# Mutating a minibinder against ethanolamine kinase

The target was ethanolamine kinase from Heteroconchia.

Target sequence: MIPDVVNVEITIDPLEIKRNSFNDSVLEVIKAVRPAWFAGGDVQDQVKCKEFTGGISNILFGYYQSWDDVVLMRVYGEGSGLMIDRDQEKINIQILHAAGRCAPLYGTFNNGVLYGFVQGVTLEVDTVRDEQIGKLIAQEMIELHKVKVPNQEVRSGLWKKMSRFLDLGPDEFADPETNKRYKETVKSKGELREELAMLQSHLEVLDSPVVFCHNDLLLKNILYDQDKGCVHFIDQEYAMYNYEHFDLGNHFCEYAGVDDVDFSRYPDRAHQLRWLRNYLELKAVDAGQPDTVTDQDVERCYVITNKFALAGHLFWGLWGLVQAKNSLIDFGFLEYAQMKLGEYFNRKEEFLALKLPE

Starting binder: MDIFKKFTVTEEDVQKTKELAKALRADPDSPEVKKAAADNYNKLKAAGAASMLSFFGDEPEKLDADDLELLAEKLEDKLKK

Computed backbone of the complex, before any changes:
């Protein structure tokens, strides 16, 4: 049974919380999940607040009395709810927490959630390439991929989600300068729809297992927890049943980084073969079948992973177009989309030409 | 920064942090105490405590006495395990 989660019918104004992190609306939301914090005198003498660096479009504040009981308040960015089923996200978080895969969900409000803090250092473009870190990432993926979401068909959501992004994306932009850049650098919506159908036909025949995937394993969503000797995945907003090799291929795509994107960081064949052998050997041990991984198994995984890396670029490229259409703050989303879609087309012929072993 | 370095808490780590918290509470705007607190924090990170310290962030010059008291409590809990 999933525990009851407190829901507060309050909308938090993103500008007001930045100006006053203890405004009345915020305090009412916090009180609903931590009433004991308000039992004494002035709450501002008893409760501390720290602003955290959120995602691209989300605001993140931590409220606490002690280091071991931090309530993170995430205020959603404009337009992000178009792409995420927020009701299913809440269910997924509770299932993942019960499986030991994420922090607990404490409560919800009209435009956000309250949840637990996860300690750890975010990965960076050099630390993600460390072999020991790679093994920890592989181990956490294996545990995540075993999670079962009840009352949900085990079918990949990849194509439906990407089709949704394409439908939500722009035909054109109102701002003439933006529209000119869009038309010069991005294929039309109709052309991208044809591309999606073509990619689907190539990838569905690969028979990648359908498992519960994170789908957004960029470096900042992976925390190294040295104290526990493990990694933690965070920000499971896009988690859904999907192809195993999408999580693998997309993760390799994200070696490029987000602050200073450099696609030459995509791991070369030698790195991928070592990483994927470690992954397959860890899976085999987990299944009680150690020492069964062959060179052919590793090569097959490599071929399928790189073909699914194309889906990673297309997925996030289409996502970027939706954000560029729906975000007034602007710059970065169209450029981001152009970079991801450009890399998709740059690697498409090479990756689709890879041959499965025998 | 070496995020792989194993960190072992000492009694000295706990005591130094407690002393800095007390000093900062007595004189919250002291440049000397703020610098000493930031130096202690950065020393702990360099010794391998980065993941343990992630809650406190990367701006040690902004840590106040309450932050240092919480840090000392966390170090003490780690020491006793």
């Amino acid at each position: 049974m999933i525990p009851d989660v407190v829901n507060v019918e309050i909308t938090i104004d993103p500008l007001e919380i930045k100006r006053n992190s203890f405004n009345d609306s915020v305090l009412e939301v916090i009180k609903a999940v931590r009433p004991a914090w308000f039992a004494g005198g002035d709450v501002q003498d008893q409760v501390k607040c720290k602003e955290f660096t959120g995602g691209i479009s989300n605001i993140l504040f931590g409220y606490y009395q002690s280091w071991d009981d931090v309530v993170l308040m995430r205020v959603y960015g404009e337009g992000s709810g178009l792409m995420i089923d927020r009701d299913q996200e809440k269910i997924n978080i509770q299932i993942l927490h019960a499986a030991g895969r994420c922090a607990p969900l404490y409560g919800t409000f009209n435009n956000g959630v309250l949840y637990g803090f996860v300690q750890g250092v975010t990965l960076e473009v050099d630390t993600v390439r460390d072999e020991q870190i790679g093994k920890l990432i592989a181990q956490e993926m294996i545990e995540l991929h075993k999670v079962k979401v009840p009352n949900q068909e085990v079918r990949s959501g990849l194509w439906k989600k990407m089709s949704r992004f394409l439908d939500l994306g722009p035909d054109e932009f109102a701002d003439p300068e933006t529209n000119k850049r869009y038309k010069e650098t991005v294929k039309s919506k109709g052309e991208l729809r044809e591309e999606l159908a073509m990619l689907q036909s190539h990838l569905e025949v690969l028979d990648s297992p359908v498992v519960f995937c994170h789908n957004d394993l960029l470096l900042k969503n992976i925390l190294y927890d040295q104290d526990k000797g493990c990694v933690h995945f965070i920000d499971q907003e896009y988690a859904m049943y999907n192809y195993e090799h999408f999580d693998l291929g997309n993760h390799f795509c994200e070696y490029a980084g987000v602050d200073d994107v450099d696609f030459s960081r995509y791991p070369d064949r030698a790195h991928q073969l070592r990483w994927l052998r470690n992954y397959l050997e860890l899976k085999a041990v987990d299944a009680g079948q150690p020492d069964t991984v062959t060179d052919q198994d590793v090569e097959r995984c490599y071929v399928i992973t790189n073909k699914f890396a194309l889906a990673g670029h297309l997925f996030w490229g289409l996502w970027g177009l939706v954000q560029a259409k729906n975000s007034l703050i602007d710059f970065g989303f169209l450029e981001y989309a152009q970079m991801k879609l450009g890399e998709y087309f740059n690697r498409k012929e090479e990756f689709l030409a890879l041959k499965l072993p025998e | 920064m070496d995020i792989f370095k194993k960190f072992t808490v000492t009694e000295e780590d706990v005591q130094k942090t407690k002393e800095l918290a007390k000093a900062l509470r007595a004189d919250p705007d002291s440049p000397e105490v703020k610098k000493a607190a930031a130096d202690n924090y950065n020393k702990l990170k360099a010794a391998g405590a980065a993941s343990m310290l992630s809650f406190f962030g990367d701006e040690p010059e902004k840590l106040d006495a309450d932050d240092l008291e919480l840090l000392a409590e966390k170090l003490e809990d780690k020491l006793k395990k």

All structures and binding outcomes here were computed, not measured.

## Mutant 1

Versus the starting design, the Phe55Val + Leu70Ile + Lys74Met mutant was predicted to be the weaker binder. Binder Phe55, on helix 3, had nestled among target Lys50, Phe52, Tyr64, Val70 and Phe117. On binder helix 4, Leu70 had rested against target Tyr64 and Ser66, while Lys74 lay along target Trp67 and hydrogen-bonded to Gln119. The mutant could not be placed reliably. Valine may have been too small for the aromatic patch, but any of the mutations could have contributed.

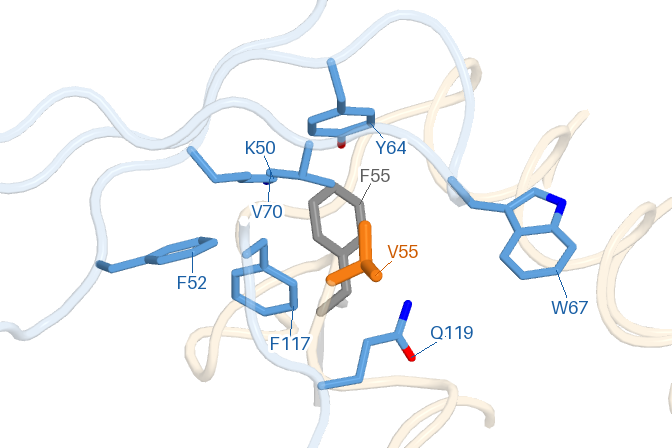
Phe55Val, with the old side chain gray, the new one orange, and target residues including Phe52, Tyr64 and Phe117 blue. In every panel, a dashed line is a polar contact in that particular model; only those that persist from model to model count as bonds in the text.

## Mutant 2

The Ile3Pro + Ser51Asn + Phe55Pro mutant showed far poorer predicted binding. Ile3, in the binder's N-terminal loop, had touched target Thr127 and Tyr224, and binder Ser51 had hydrogen-bonded to the backbone of target Gln226. No trustworthy complex emerged. Proline at 55 removed the aromatic ring and could have distorted helix 3, although its share of the loss was not isolated.

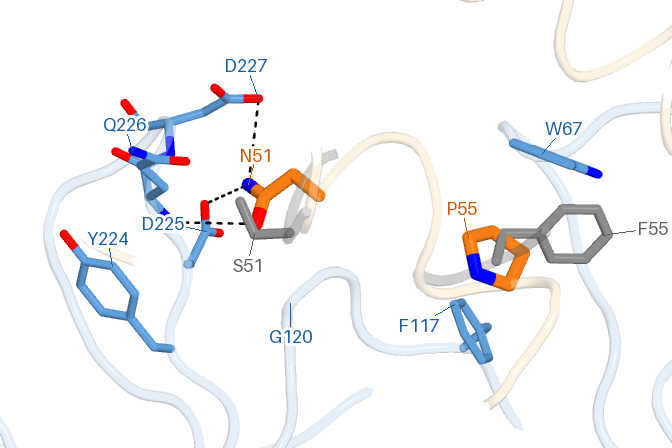
Ser51Asn and Phe55Pro, with target Trp67, Phe117 and Tyr224 through Asp227.

## Mutant 3

With Leu70Ser applied to the binder, predicted binding went up. The leucine's packing against target Tyr64 and Ser66 gave way to a hydrogen bond from serine to target Lys48. This position apparently could reach either an aromatic surface or a polar partner, and in this background the polar option was favored. Leu70Ser was carried forward as the running best.

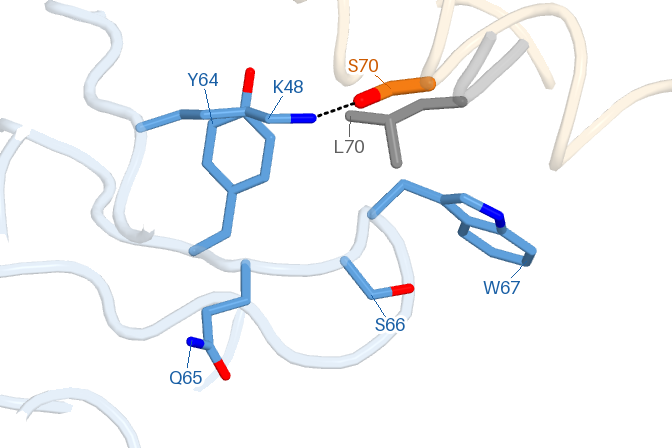
Leu70Ser, with target Lys48, Tyr64, Ser66 and Trp67.

## Mutant 4

Swapping in Phe4Gln + Gly48His + Lys74Leu left a weaker predicted binder. Binder Phe4 had lain against target Asp130, Ile133 and Tyr224, with a backbone hydrogen bond to Gln226. Neither its replacement nor the binder's new His48 found a lasting partner. Binder Leu74 still met target Trp67 but could not hydrogen-bond to Gln119. Binder Ile3 and Asp77 also lost their packing against target Thr127 and Trp67, respectively, suggesting that both the loop and helix 4 had loosened.

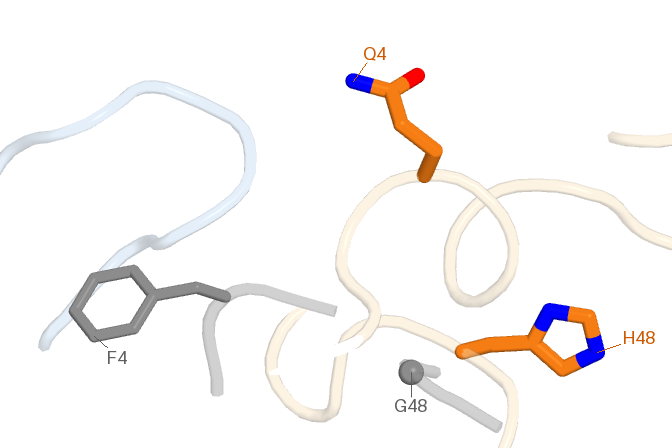
Phe4Gln and Gly48His, with the old binder laid onto the new pose and no target residue close enough to draw.

## Mutant 5

The Lys74His mutant's predicted affinity sank below the running best. Histidine stayed against target Trp67 but dropped the hydrogen bond to Gln119, and binder Ser51 lost its bond to the backbone of target Gln226. In this background, the long, flexible lysine seemed better able to cover the tryptophan while reaching the glutamine.

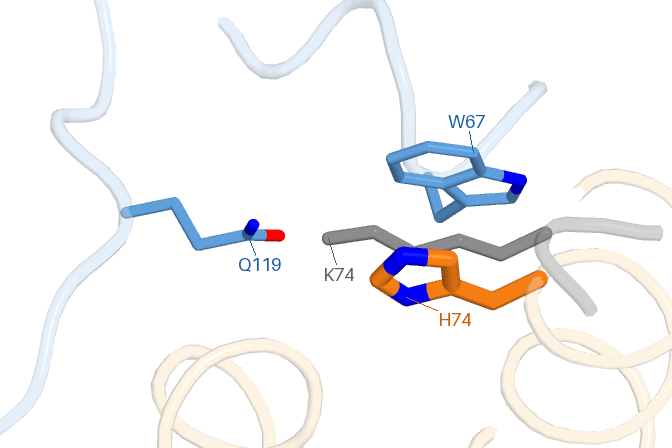
Lys74His, with target Trp67 and Gln119.

## Mutant 6

Versus the running best, Ser54Pro + Glu73His + Asp77Ser was predicted to be a much weaker binder. Binder Ser54 had hydrogen-bonded to the backbone of target Gly120. Binder Asp77 had leaned on target Trp67, which binder Glu73 only grazed. The mutant's placement was too uncertain to read. Proline was a plausible culprit, since it lacks the hydroxyl and strains helices, but it was not tested alone.

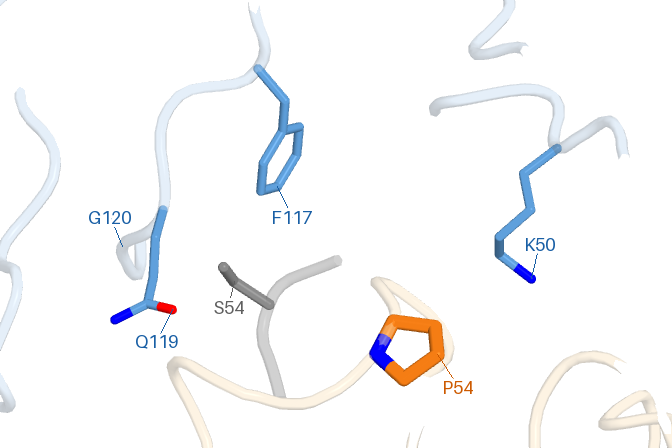
Ser54Pro, with the mutant laid onto the earlier design's pose beside target Lys50, Phe117, Gln119 and Gly120.

## Mutant 7

The Lys6Gln + Ser51Ile + Glu73His mutant showed poorer computed binding. Binder Ile51 kept the packing against target Asp225 and Gln226 but had no hydroxyl for the Gln226 backbone. Binder positions 6 and 73 were marginal before and after. Binder Leu53, Phe55 and Phe56 gained contacts, whereas helix 4 lost hydrogen bonds to target Lys48 and Gln119. The gains apparently did not repay the lost polar interactions.

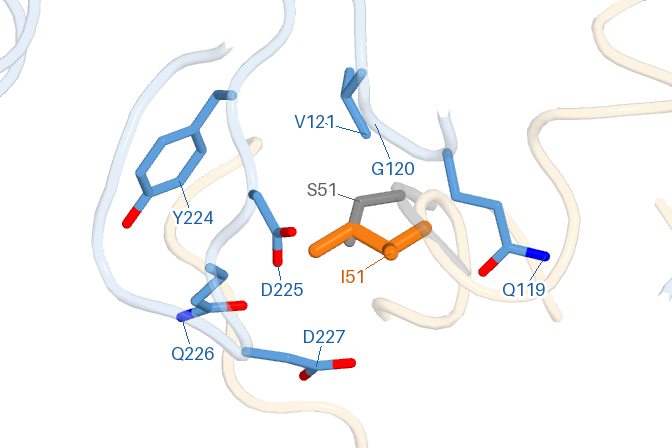
Ser51Ile, with target Gly120 and Tyr224 through Asp227.

## Mutant 8

When Met52Asn was applied, predicted binding went down sharply. Binder Met52, on helix 3, had only brushed target Gln119 and Asp227, yet the mutant had no dependable binding mode. The contacts did not explain so large a loss. Methionine may have supported the binder's own fold, a job poorly suited to the shorter, polar asparagine.

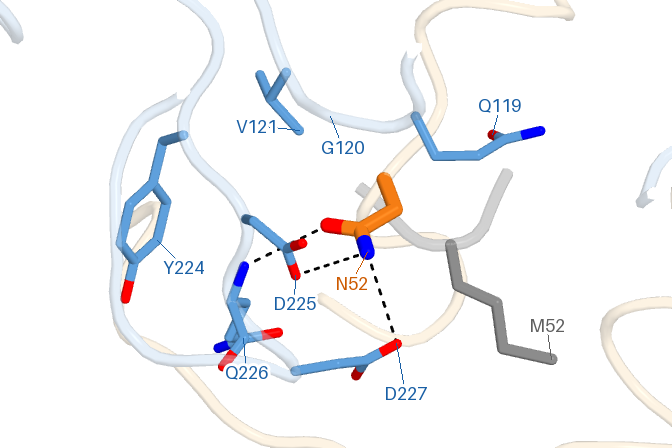
Met52Asn, with target residues including Gln119, Gln226 and Asp227.

## Mutant 9

Swapping in Phe4Pro + Phe7Tyr + Ala26Lys left an about equally good predicted binder. Binder Pro4 kept the backbone hydrogen bond to target Gln226 but gave up the ring's packing, and binder Ser70 lost its bond to target Lys48. Binder positions 7 and 26 had no persistent contact either way. New contacts may have compensated: binder Ile3 reached target Asp130, and binder Ser51 and Met52 engaged target Asp227. The mutations were not kept.

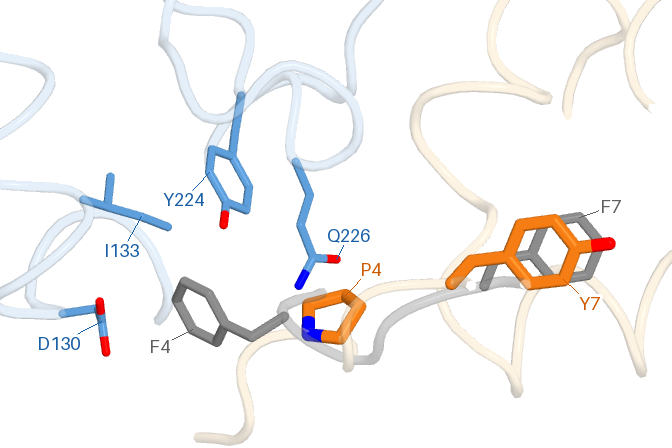
Phe4Pro and Phe7Tyr, with target Asp130, Ile133, Tyr224 and Gln226.

## Mutant 10

The Asp66Asn mutant's predicted affinity rose above the running best. On binder helix 4, both side chains packed against target Lys48, and the starting design's salt bridge there was already absent. Removing the charge may therefore have cost little. The visible gain was distant, a hydrogen bond from binder Ser51 to the backbone of target Tyr224, which hinted at a subtle reseating. Asp66Asn joined Leu70Ser in the running best.

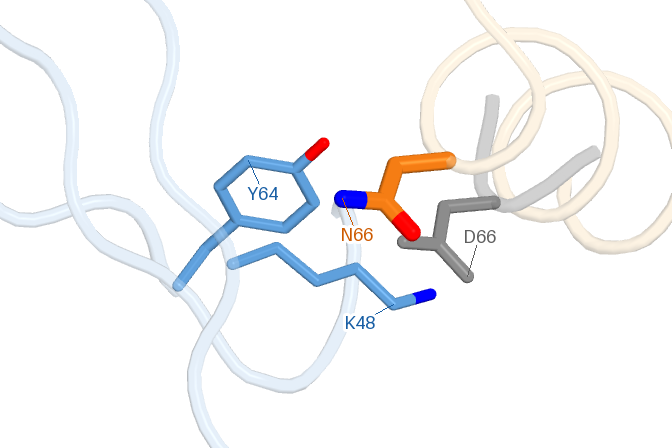
Asp66Asn, with target Lys48 and Tyr64.

## Mutant 11

Versus the running best, Phe4His + Ser70Leu + Asp77Gln was predicted to bind about equally well. Binder His4 traded the phenylalanine's contacts for a hydrogen bond to target Asp130 and packing against Gln132. Binder Leu70 covered target Tyr64, Ser66 and Trp67, while binder Gln77 stayed against that tryptophan without the aspartate's hydrogen bond. Binder Ser51 lost its bond to target Tyr224, but the N-terminal loop formed new backbone bonds. Gains and losses seemed to cancel, and the running best stood.

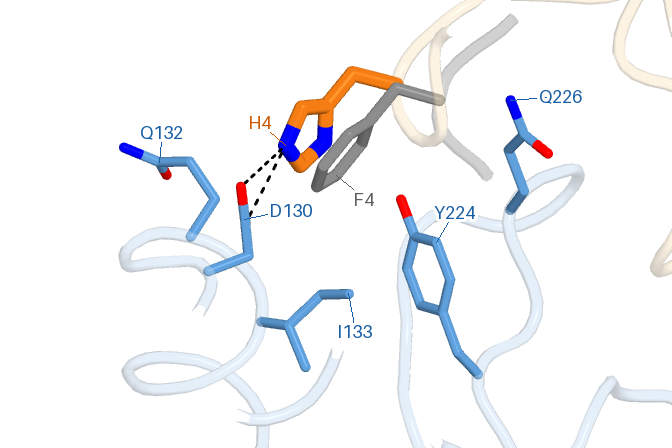
Phe4His, with target Asp130, Gln132, Ile133, Tyr224 and Gln226.

## Mutant 12

The Met1Tyr mutant showed essentially unchanged predicted binding and was not kept. Neither residue at the binder's N-terminus settled against the target, so the added ring presumably had nothing to grip.

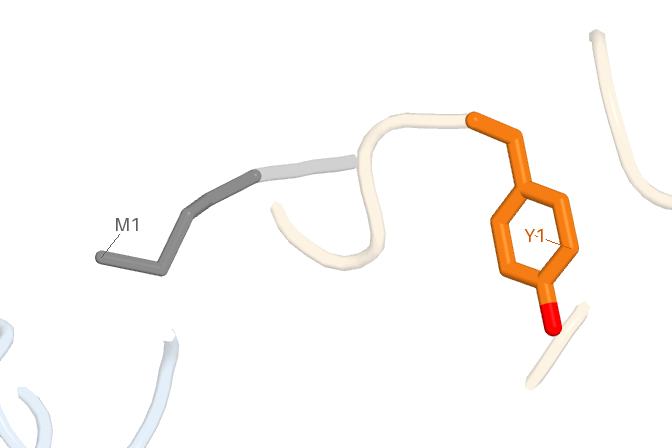
Met1Tyr, with the old binder laid onto the new pose and no target residue near enough to show.

## Mutant 13

With Glu69Gln applied, modelled binding went down. Binder Glu69, on helix 4, had just skimmed target Lys48, and glutamine made no stable contact. Hydrogen bonds also disappeared between binder Ser51 and target Tyr224, and between binder Asp77 and target Trp67. Because charges attract at a distance, the glutamate may have helped orient the helix without a close salt bridge.

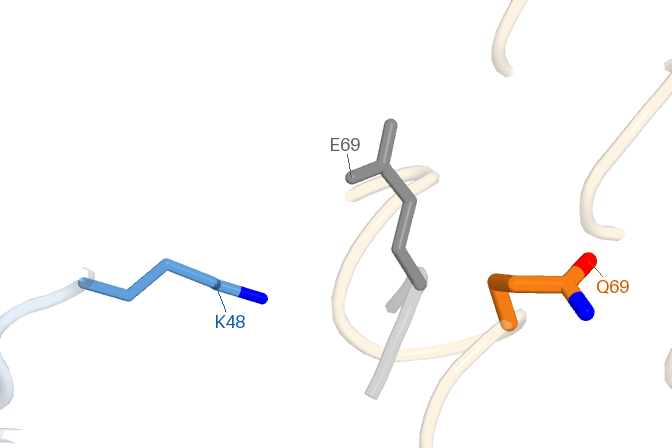
Glu69Gln, with target Lys48.

## Mutant 14

Swapping in Ser70Leu left predicted binding about as good as before. By now binder Ser70 only grazed target Lys48, Tyr64 and Trp67, so it no longer had a hydrogen bond to lose. Leucine sat against target Tyr64, Ser66 and Trp67, while target Lys50 gained packing from binder Phe55 and lost a bond to the backbone of binder Phe56. Serine's earlier advantage thus seemed to depend on the residue at binder position 66. The running best retained serine.

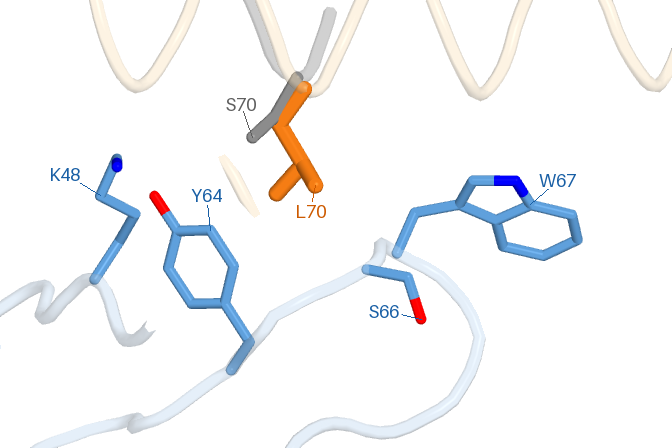
Ser70Leu, with target Lys48, Tyr64, Ser66 and Trp67.

## Mutant 15

The Val9Pro + Ser70Leu + Lys74His mutant's computed affinity rose above the running best. Binder His74 lay against target Trp67 and hydrogen-bonded to both it and Gln119. Binder Leu70, Phe55 and Phe56 also closed around that tryptophan, although binder Phe4, Phe56 and Asp77 lost hydrogen bonds. Binder position 9 had no lasting target contact before or after.

Histidine alone had hurt in an earlier background, and leucine alone had been neutral. Perhaps binder Leu70 or Asn66 helped seat the histidine, or proline stiffened the loop, but no single mutation could be credited. All three were carried forward.

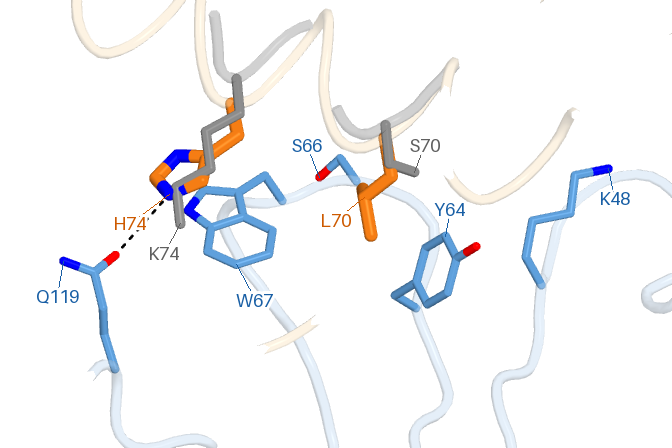
Ser70Leu and Lys74His, with target Tyr64, Ser66, Trp67 and Gln119.

## Mutant 16

Versus the running best, Phe55Leu was predicted to be the weaker binder. Leucine still reached target Tyr64, Trp67, Val70 and Phe117, but no longer Lys50 or Phe52. Binder Ser54, Phe56 and Asn66 lost packing too, despite new backbone hydrogen bonds to target Gln226. Hydrophobicity alone appeared insufficient, and the patch probably favored the reach and flat face of an aromatic ring.

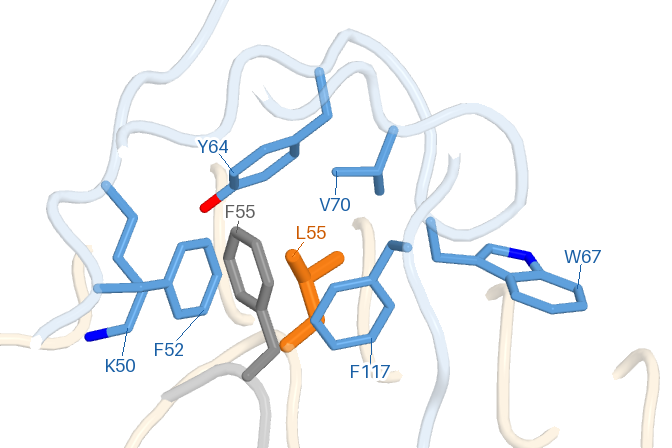
Phe55Leu, with target Lys50, Phe52, Tyr64, Trp67, Val70 and Phe117.

## The final design

The overall best was mutant 15, predicted to bind far better than the start. It carried Val9Pro + Asp66Asn + Lys74His, with position 70 back at leucine.

Final binder: MDIFKKFTPTEEDVQKTKELAKALRADPDSPEVKKAAADNYNKLKAAGAASMLSFFGDEPEKLDANDLELLAEHLEDKLKK

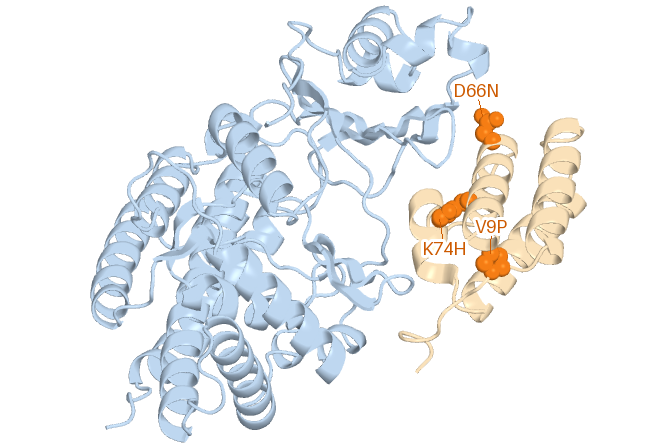
The final complex, with the target pale blue, the binder pale orange, and the side chains that differ from the start as orange spheres.

## What this target wanted from a binder

The predictions favored an aromatic anchor at binder position 55, set among target Phe52, Tyr64, Trp67 and Phe117. Beside it, the small hydroxyl side chains of binder Ser51 and Ser54 suited the target backbone at Tyr224, Gln226 and Gly120. On helix 4, the best combination placed binder Leu70 and His74 against target Trp67, with position 74 also hydrogen-bonding to target Gln119. Near target Lys48, the binder did better with a neutral amide at 66 and an acid at 69. Binder Asp67 and Lys78 formed salt bridges to target Lys50 and Asp227, though neither was mutated. Binder Ile3 and Phe4 covered target Tyr224, with position 4 tolerating proline or histidine alongside other mutations.

The predictions disfavored shrinking binder Phe55, putting asparagine at 52 and neutralizing Glu69. Every mutant that replaced binder Ser51 or put proline in helix 3 also fared worse, though always with other mutations present. Preferences at binder positions 70 and 74 shifted with the surrounding sequence, so they were best judged in combination.